Biochemist: The target is a DUF3303 domain-containing protein: MTNRIKFIWDFHGPNGKPTAEHHIKHLGEFVEAKNLQNTILGVEQITPNHHIAFLVVDKELMDSLRAILKPNRGQYYEEE

The starting antibody Fv, numbered sequentially along each chain, is: VH: QVQLVQSGAEVKKPGASVKVSCKASGYNFRRYPINWMRQAPGQGLEWMGWIDPAWEETTYADKFQGRVTFTLDTSISTAYMELSRLRSDDTAVYYCARGLDNHVPQAISYWGQGTLVTVSS VL: DVVMTQSPLSLPVTLGQPASISCRSSQSVNDKYNVAYLHWYLQKPGQSPQLLIYLASNRASGVPDRFSGSGSGTDFTLKISRVEAEDVGVYYCMQSLTAPYTFGQGTKLEIK

Structural biologist: Every structure and binding effect we discuss is computed, not measured.

Biochemist: Would swapping the starting sequence for the VH R31K/N102E mutant improve our hit?

Structural biologist: No, it's a predicted setback. In the parent sequence, VH R31 in CDR-H1 hydrogen-bonds to target Q75 and rests against E78, while VH N102 in CDR-H3 bonds to target Q75 and makes a backbone hydrogen bond with R73. The mutant cannot be placed reliably, so I can't say which mutation is responsible.

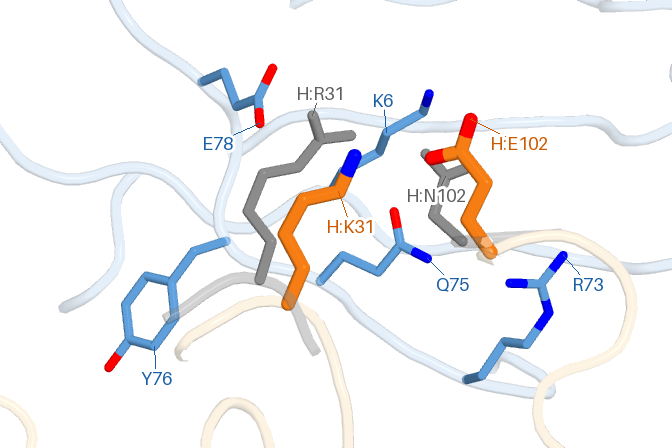
VH R31K/N102E near target R73, Q75 and E78, with old side chains gray, new ones orange and target residues blue. These views use one predicted model apiece and draw its polar contacts as dashes; the discussion ignores those that don't recur across predictions.

Biochemist: Is VH R31T/N102E an improvement over the parent sequence?

Structural biologist: No, it's modelled as a step backward. Threonine lacks arginine's reach and positive charge near target E78, and glutamate lacks asparagine's hydrogen-bond donor. Either could matter, but no dependable structure emerges.

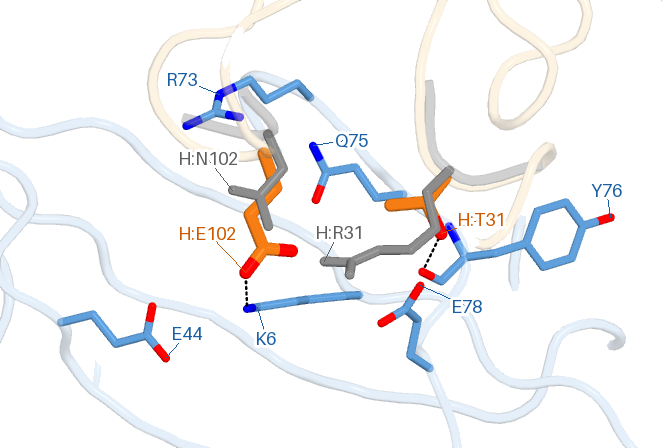
VH R31T/N102E with target E44, R73, Q75 and E78.

Biochemist: Does VL V35L give better affinity?

Structural biologist: Yes, far better predicted affinity. Both valine and leucine at this CDR-L1 position lie against target H12. Leucine reaches one carbon farther and may cover the histidine ring more snugly, though the contacts alone don't explain so large a gain. V35L joins the parent sequence.

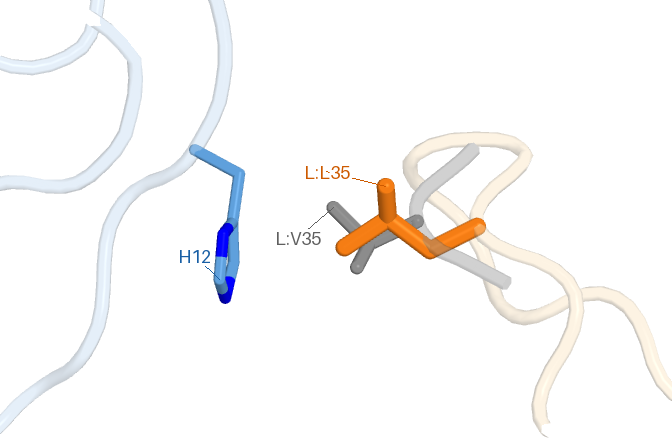
VL V35L beside target H12.

Biochemist: Would switching to VH W55I/N102D improve our hit?

Structural biologist: No, expect a large setback. VH W55 in CDR-H2 nestles among target F7, M62, R66, P71, R73 and G74. Isoleucine is hydrophobic but probably too small to span that patch, while aspartate puts a charge where VH N102 bonds to target R73 and Q75. The mutant has no convincing placement to separate those effects.

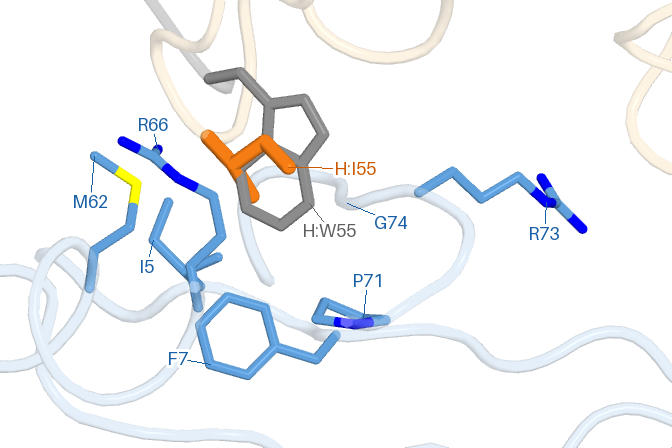
VH W55I among target F7, M62, R66, P71 and R73.

Biochemist: Is VH E57Y/VL Y33E an improvement?

Structural biologist: No, the prediction is a long step backward. VH E57 forms a salt bridge with target R66, and VL Y33 lies against target H12 while hydrogen-bonding to the D10 backbone. The mutant's arrangement is uncertain, but it plausibly suffers from losing a charge pair, an aromatic contact or both.

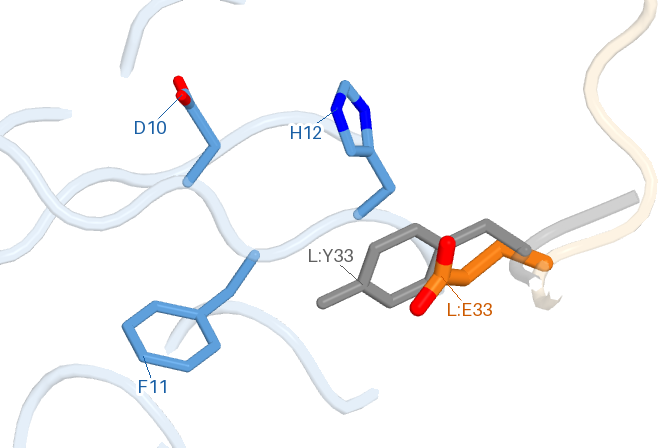
VL Y33E, overlaid on the parent's pose, with target D10, F11 and H12.

Biochemist: Does VH R31K alone give better affinity?

Structural biologist: No, computed affinity is about equal. Lysine keeps the salt bridge that arginine makes with target E78 in this parent, and still touches Q75, though without the hydrogen bond. That bond seems dispensable, which points toward N102E as the trouble in the first mutant. The parent sequence keeps arginine.

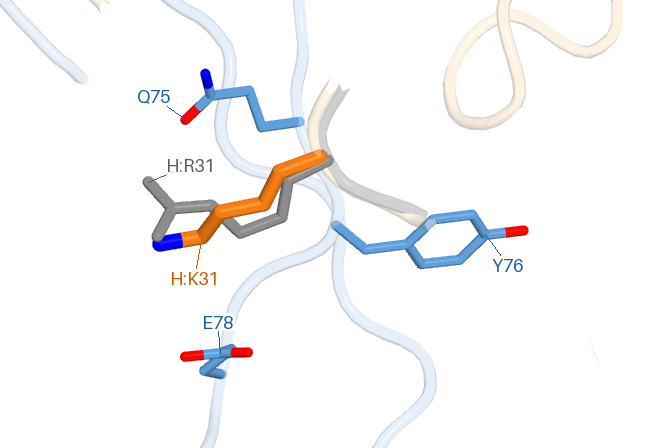
VH R31K beside target Q75, Y76 and E78.

Biochemist: Would adopting VH R30I/R31G improve our hit?

Structural biologist: No, it's a major predicted setback. VH R30 both leans on and hydrogen-bonds to target Y76, and VH R31 engages target Q75 and E78. Isoleucine and glycine offer neither positive charge nor side-chain hydrogen bonds, which may be why no clear binding mode appears.

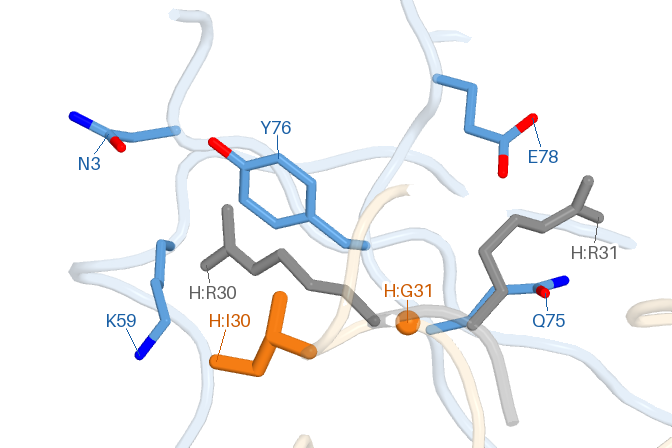
VH R30I/R31G with target Q75, Y76 and E78.

Biochemist: Is VH W55E/VL Y33L better than the parent sequence?

Structural biologist: No, it's modelled as far worse, and the antibody sits differently. VH E55 holds no consistent contact where tryptophan had a broad patch. VL residue 33 leaves target D10 and H12 for L61, S64, L65 and I68. Those new contacts belong to the altered pose and don't imply a better fit.

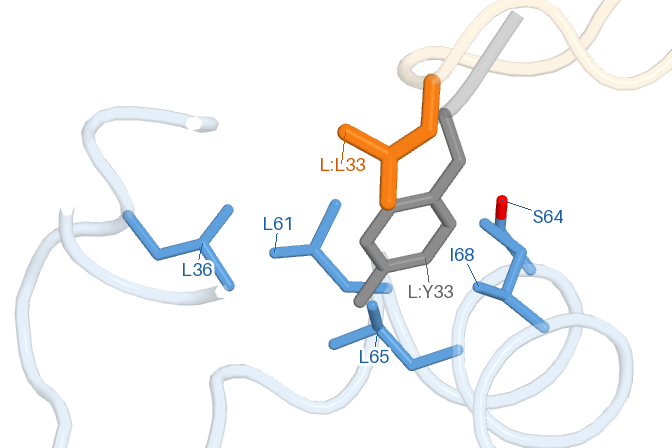
VL Y33L with target L61, S64, L65 and I68, the parent overlaid on the mutant's pose.

Biochemist: Does VH W55Q/H103Q improve affinity?

Structural biologist: No, predicted affinity is much poorer. In the parent, VH H103 touches target T47 and H50 and hydrogen-bonds to the latter. Glutamine can form hydrogen bonds, but it cannot reproduce the flat ring surface of histidine or tryptophan. Lost packing is only an inference, since the mutant's position is unresolved.

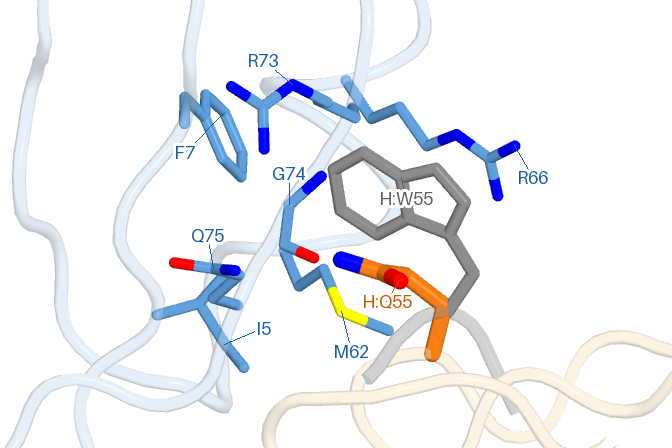
VH W55Q, overlaid on the parent's pose, with target F7, M62, R66 and R73.

Biochemist: Would VH N102E by itself improve our hit?

Structural biologist: No, it's a large computed setback, with no trustworthy pose. Asparagine's short, neutral amide can both donate and accept hydrogen bonds beside target R73 and Q75. Glutamate is longer, charged and only accepts, so it apparently suits this spot poorly despite the nearby arginine.

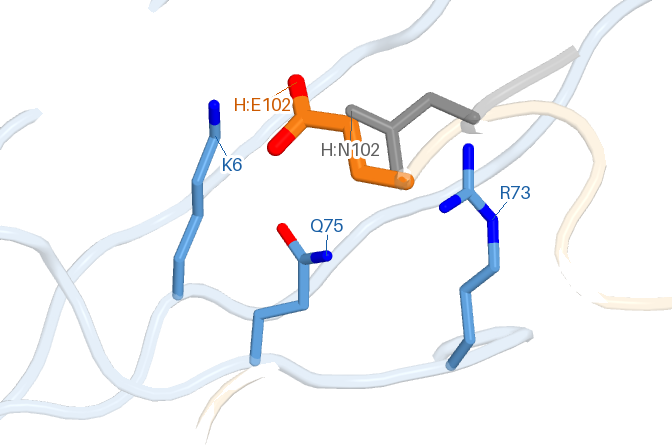
VH N102E near target K6, R73 and Q75.

Biochemist: Is VH R30S/VL Y37P an improvement?

Structural biologist: No, it's predicted to be a big step backward. Serine is probably too short to replace VH R30 against target Y76. VL Y37 only grazes target H12, but proline there could distort CDR-L1. Without a reliable complex, both explanations remain open.

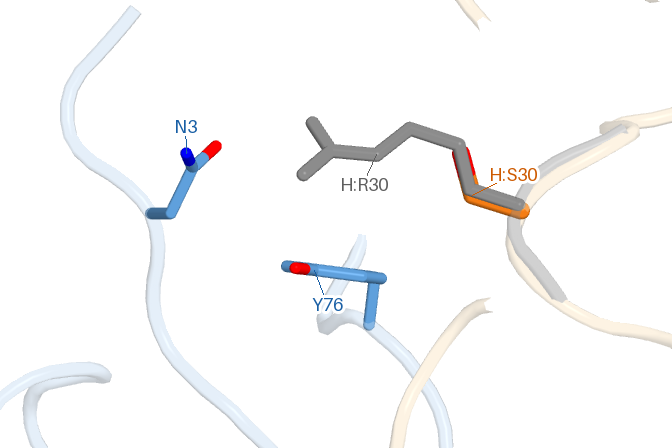
VH R30S, overlaid on the parent's pose, with target N3 and Y76.

Biochemist: Does VH N28K/R31K give better affinity?

Structural biologist: Yes, better modelled affinity. VH residue 28 trades a hydrogen bond to target E78 for packing against it. VH residue 31 gives up its bonds to target Q75 and E78 and simply rests on Q75. R31K alone was neutral, so K28 or the pairing probably helps, perhaps by repositioning positive charge near the glutamate, although neither lysine shows a salt bridge. Both mutations enter the parent sequence.

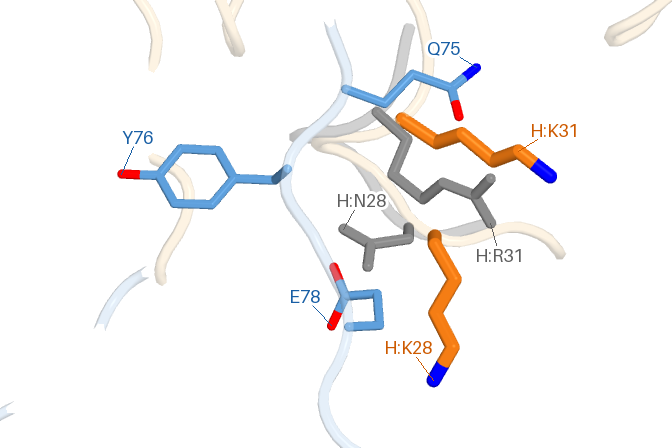
VH N28K/R31K beside target Q75, Y76 and E78.

Biochemist: Would adding VH N102E to this new parent improve our hit?

Structural biologist: No, again a large predicted setback. The backbone hydrogen bond with target R73 survives, but the other bonds to R73 and Q75 disappear, and the new carboxylate lands near target E44. Like-charge repulsion may therefore compound the lost bonds.

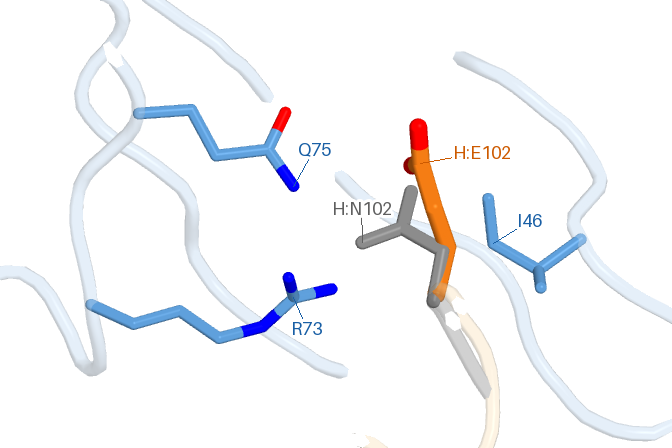
VH N102E with target I46, R73 and Q75.

Biochemist: Is VH P53Y/P105A an improvement?

Structural biologist: No, it's computed to be far worse. VH P53 has no persistent target contact and VH P105 only brushes target R73, so contacts don't explain it. Replacing two prolines might reshape CDR-H2 or CDR-H3, but there is no credible pose to check.

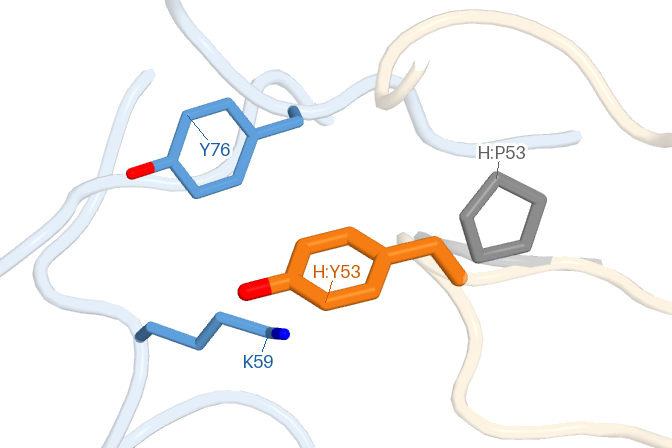
VH P53Y near target K59 and Y76.

Biochemist: Does VH N102E/VL L35V give better affinity?

Structural biologist: No, expected affinity is much poorer, and the placement is uncertain. This mutant removes the asparagine bonded to target R73 and Q75 and reverses the favorable leucine substitution against H12. Each choice is also disfavored in a separate comparison.

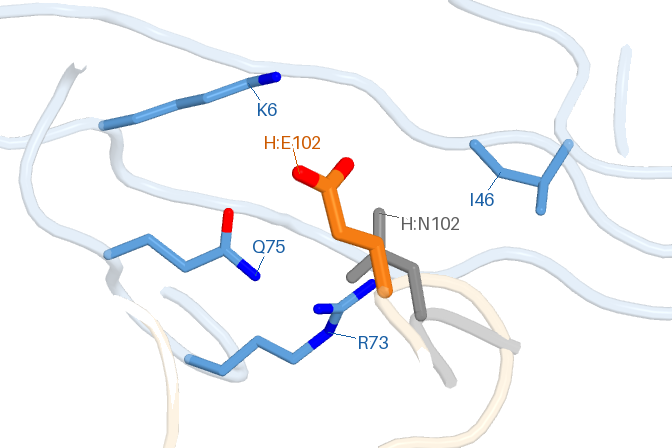
VH N102E among target K6, I46, R73 and Q75.

Biochemist: Would moving to VH P53F/S109G improve our hit?

Structural biologist: Yes, a predicted improvement. Where proline made no lasting contact, VH F53 lies against target Y76 and makes a backbone hydrogen bond with K59. VH residue 109 has no regular partner as serine or glycine. Aromatic packing is an attractive explanation, but neither mutation is isolated, and the similar tyrosine fared badly alongside P105A. Both are carried into the parent sequence.

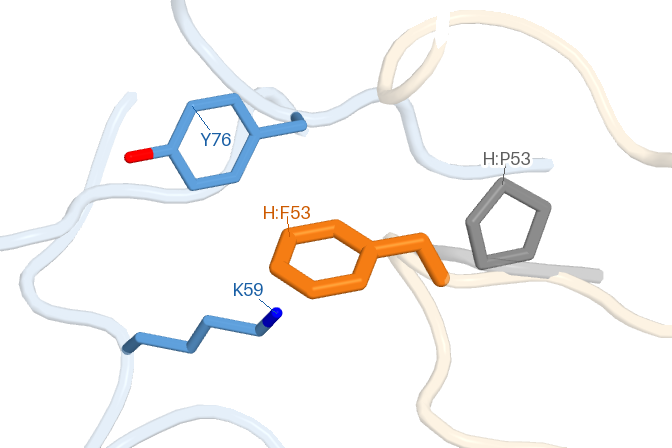
VH P53F beside target K59 and Y76.

Biochemist: Is VH R30K/VL Y33I an improvement over that parent?

Structural biologist: No, it's modelled as a major step backward. VH K30 still touches target Y76 but loses arginine's hydrogen bond to it and its salt bridge with E78. VL I33 still touches target H12 but cannot bond to the D10 backbone. Packing alone seems insufficient at one or both positions.

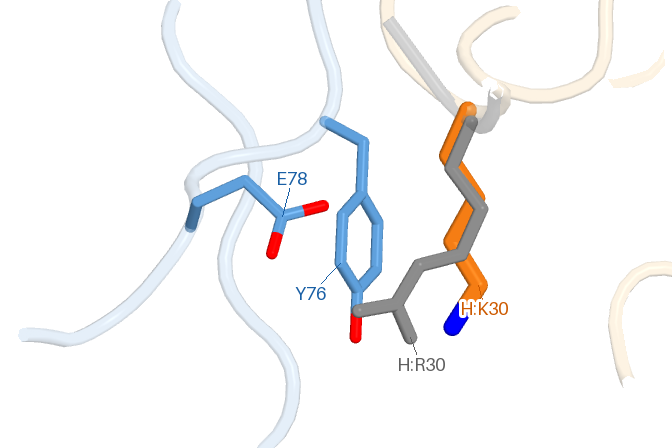
VH R30K with target Y76 and E78.

Biochemist: Does VH K31R give better affinity?

Structural biologist: No, predicted affinity is about equal. Lysine rests on target Q75, whereas arginine rests on E78. The two again look interchangeable here, and the parent sequence keeps lysine.

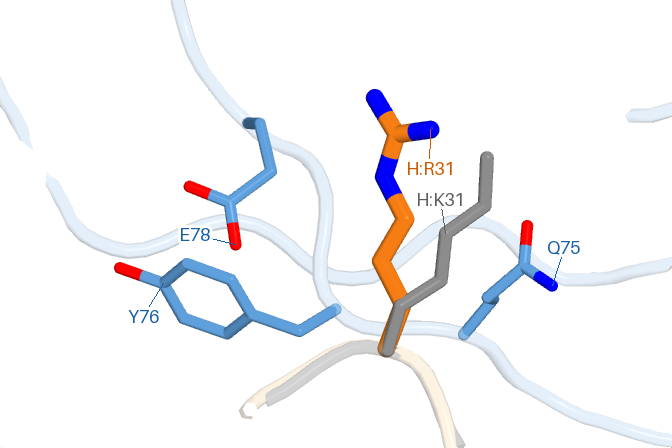
VH K31R near target Q75, Y76 and E78.

Biochemist: Which design is best overall?

Structural biologist: The one carrying VH N28K/R31K/P53F/S109G and VL V35L. It is predicted to bind far better than the start, with a confidently modelled interface: VH: QVQLVQSGAEVKKPGASVKVSCKASGYKFRKYPINWMRQAPGQGLEWMGWIDFAWEETTYADKFQGRVTFTLDTSISTAYMELSRLRSDDTAVYYCARGLDNHVPQAIGYWGQGTLVTVSS VL: DVVMTQSPLSLPVTLGQPASISCRSSQSVNDKYNLAYLHWYLQKPGQSPQLLIYLASNRASGVPDRFSGSGSGTDFTLKISRVEAEDVGVYYCMQSLTAPYTFGQGTKLEIK

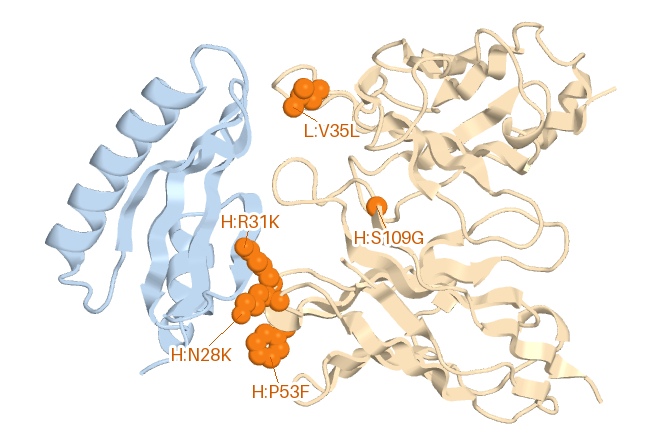
The whole final complex, target pale blue and binder pale orange, with side chains that differ from the start as orange spheres.

Biochemist: So what does this target want from a binder?

Structural biologist: The predictions favor a large aromatic, VH W55, on the patch around target F7, M62 and P71, with acidic VH E56 and E57 pairing with target K59 and R66. In CDR-H3 they favor the short, neutral VH N102 at target R73 and Q75, and the VH H103 ring against target I46, T47 and H50.

Along target Q75, Y76 and E78, they favor long basic side chains: lysine at VH 28, arginine at 30 and either at 31. VH F53 adds a ring against target Y76, though its support comes only together with VH G109. At target H12, they prefer leucine over valine at VL 35, alongside VL Y33, which also bonds to the target's D10 backbone.

The clearest thing to avoid is glutamate at VH 102. The predictions also discourage replacing VH W55, VH R30 or VL Y33, although that evidence comes entirely from paired mutations.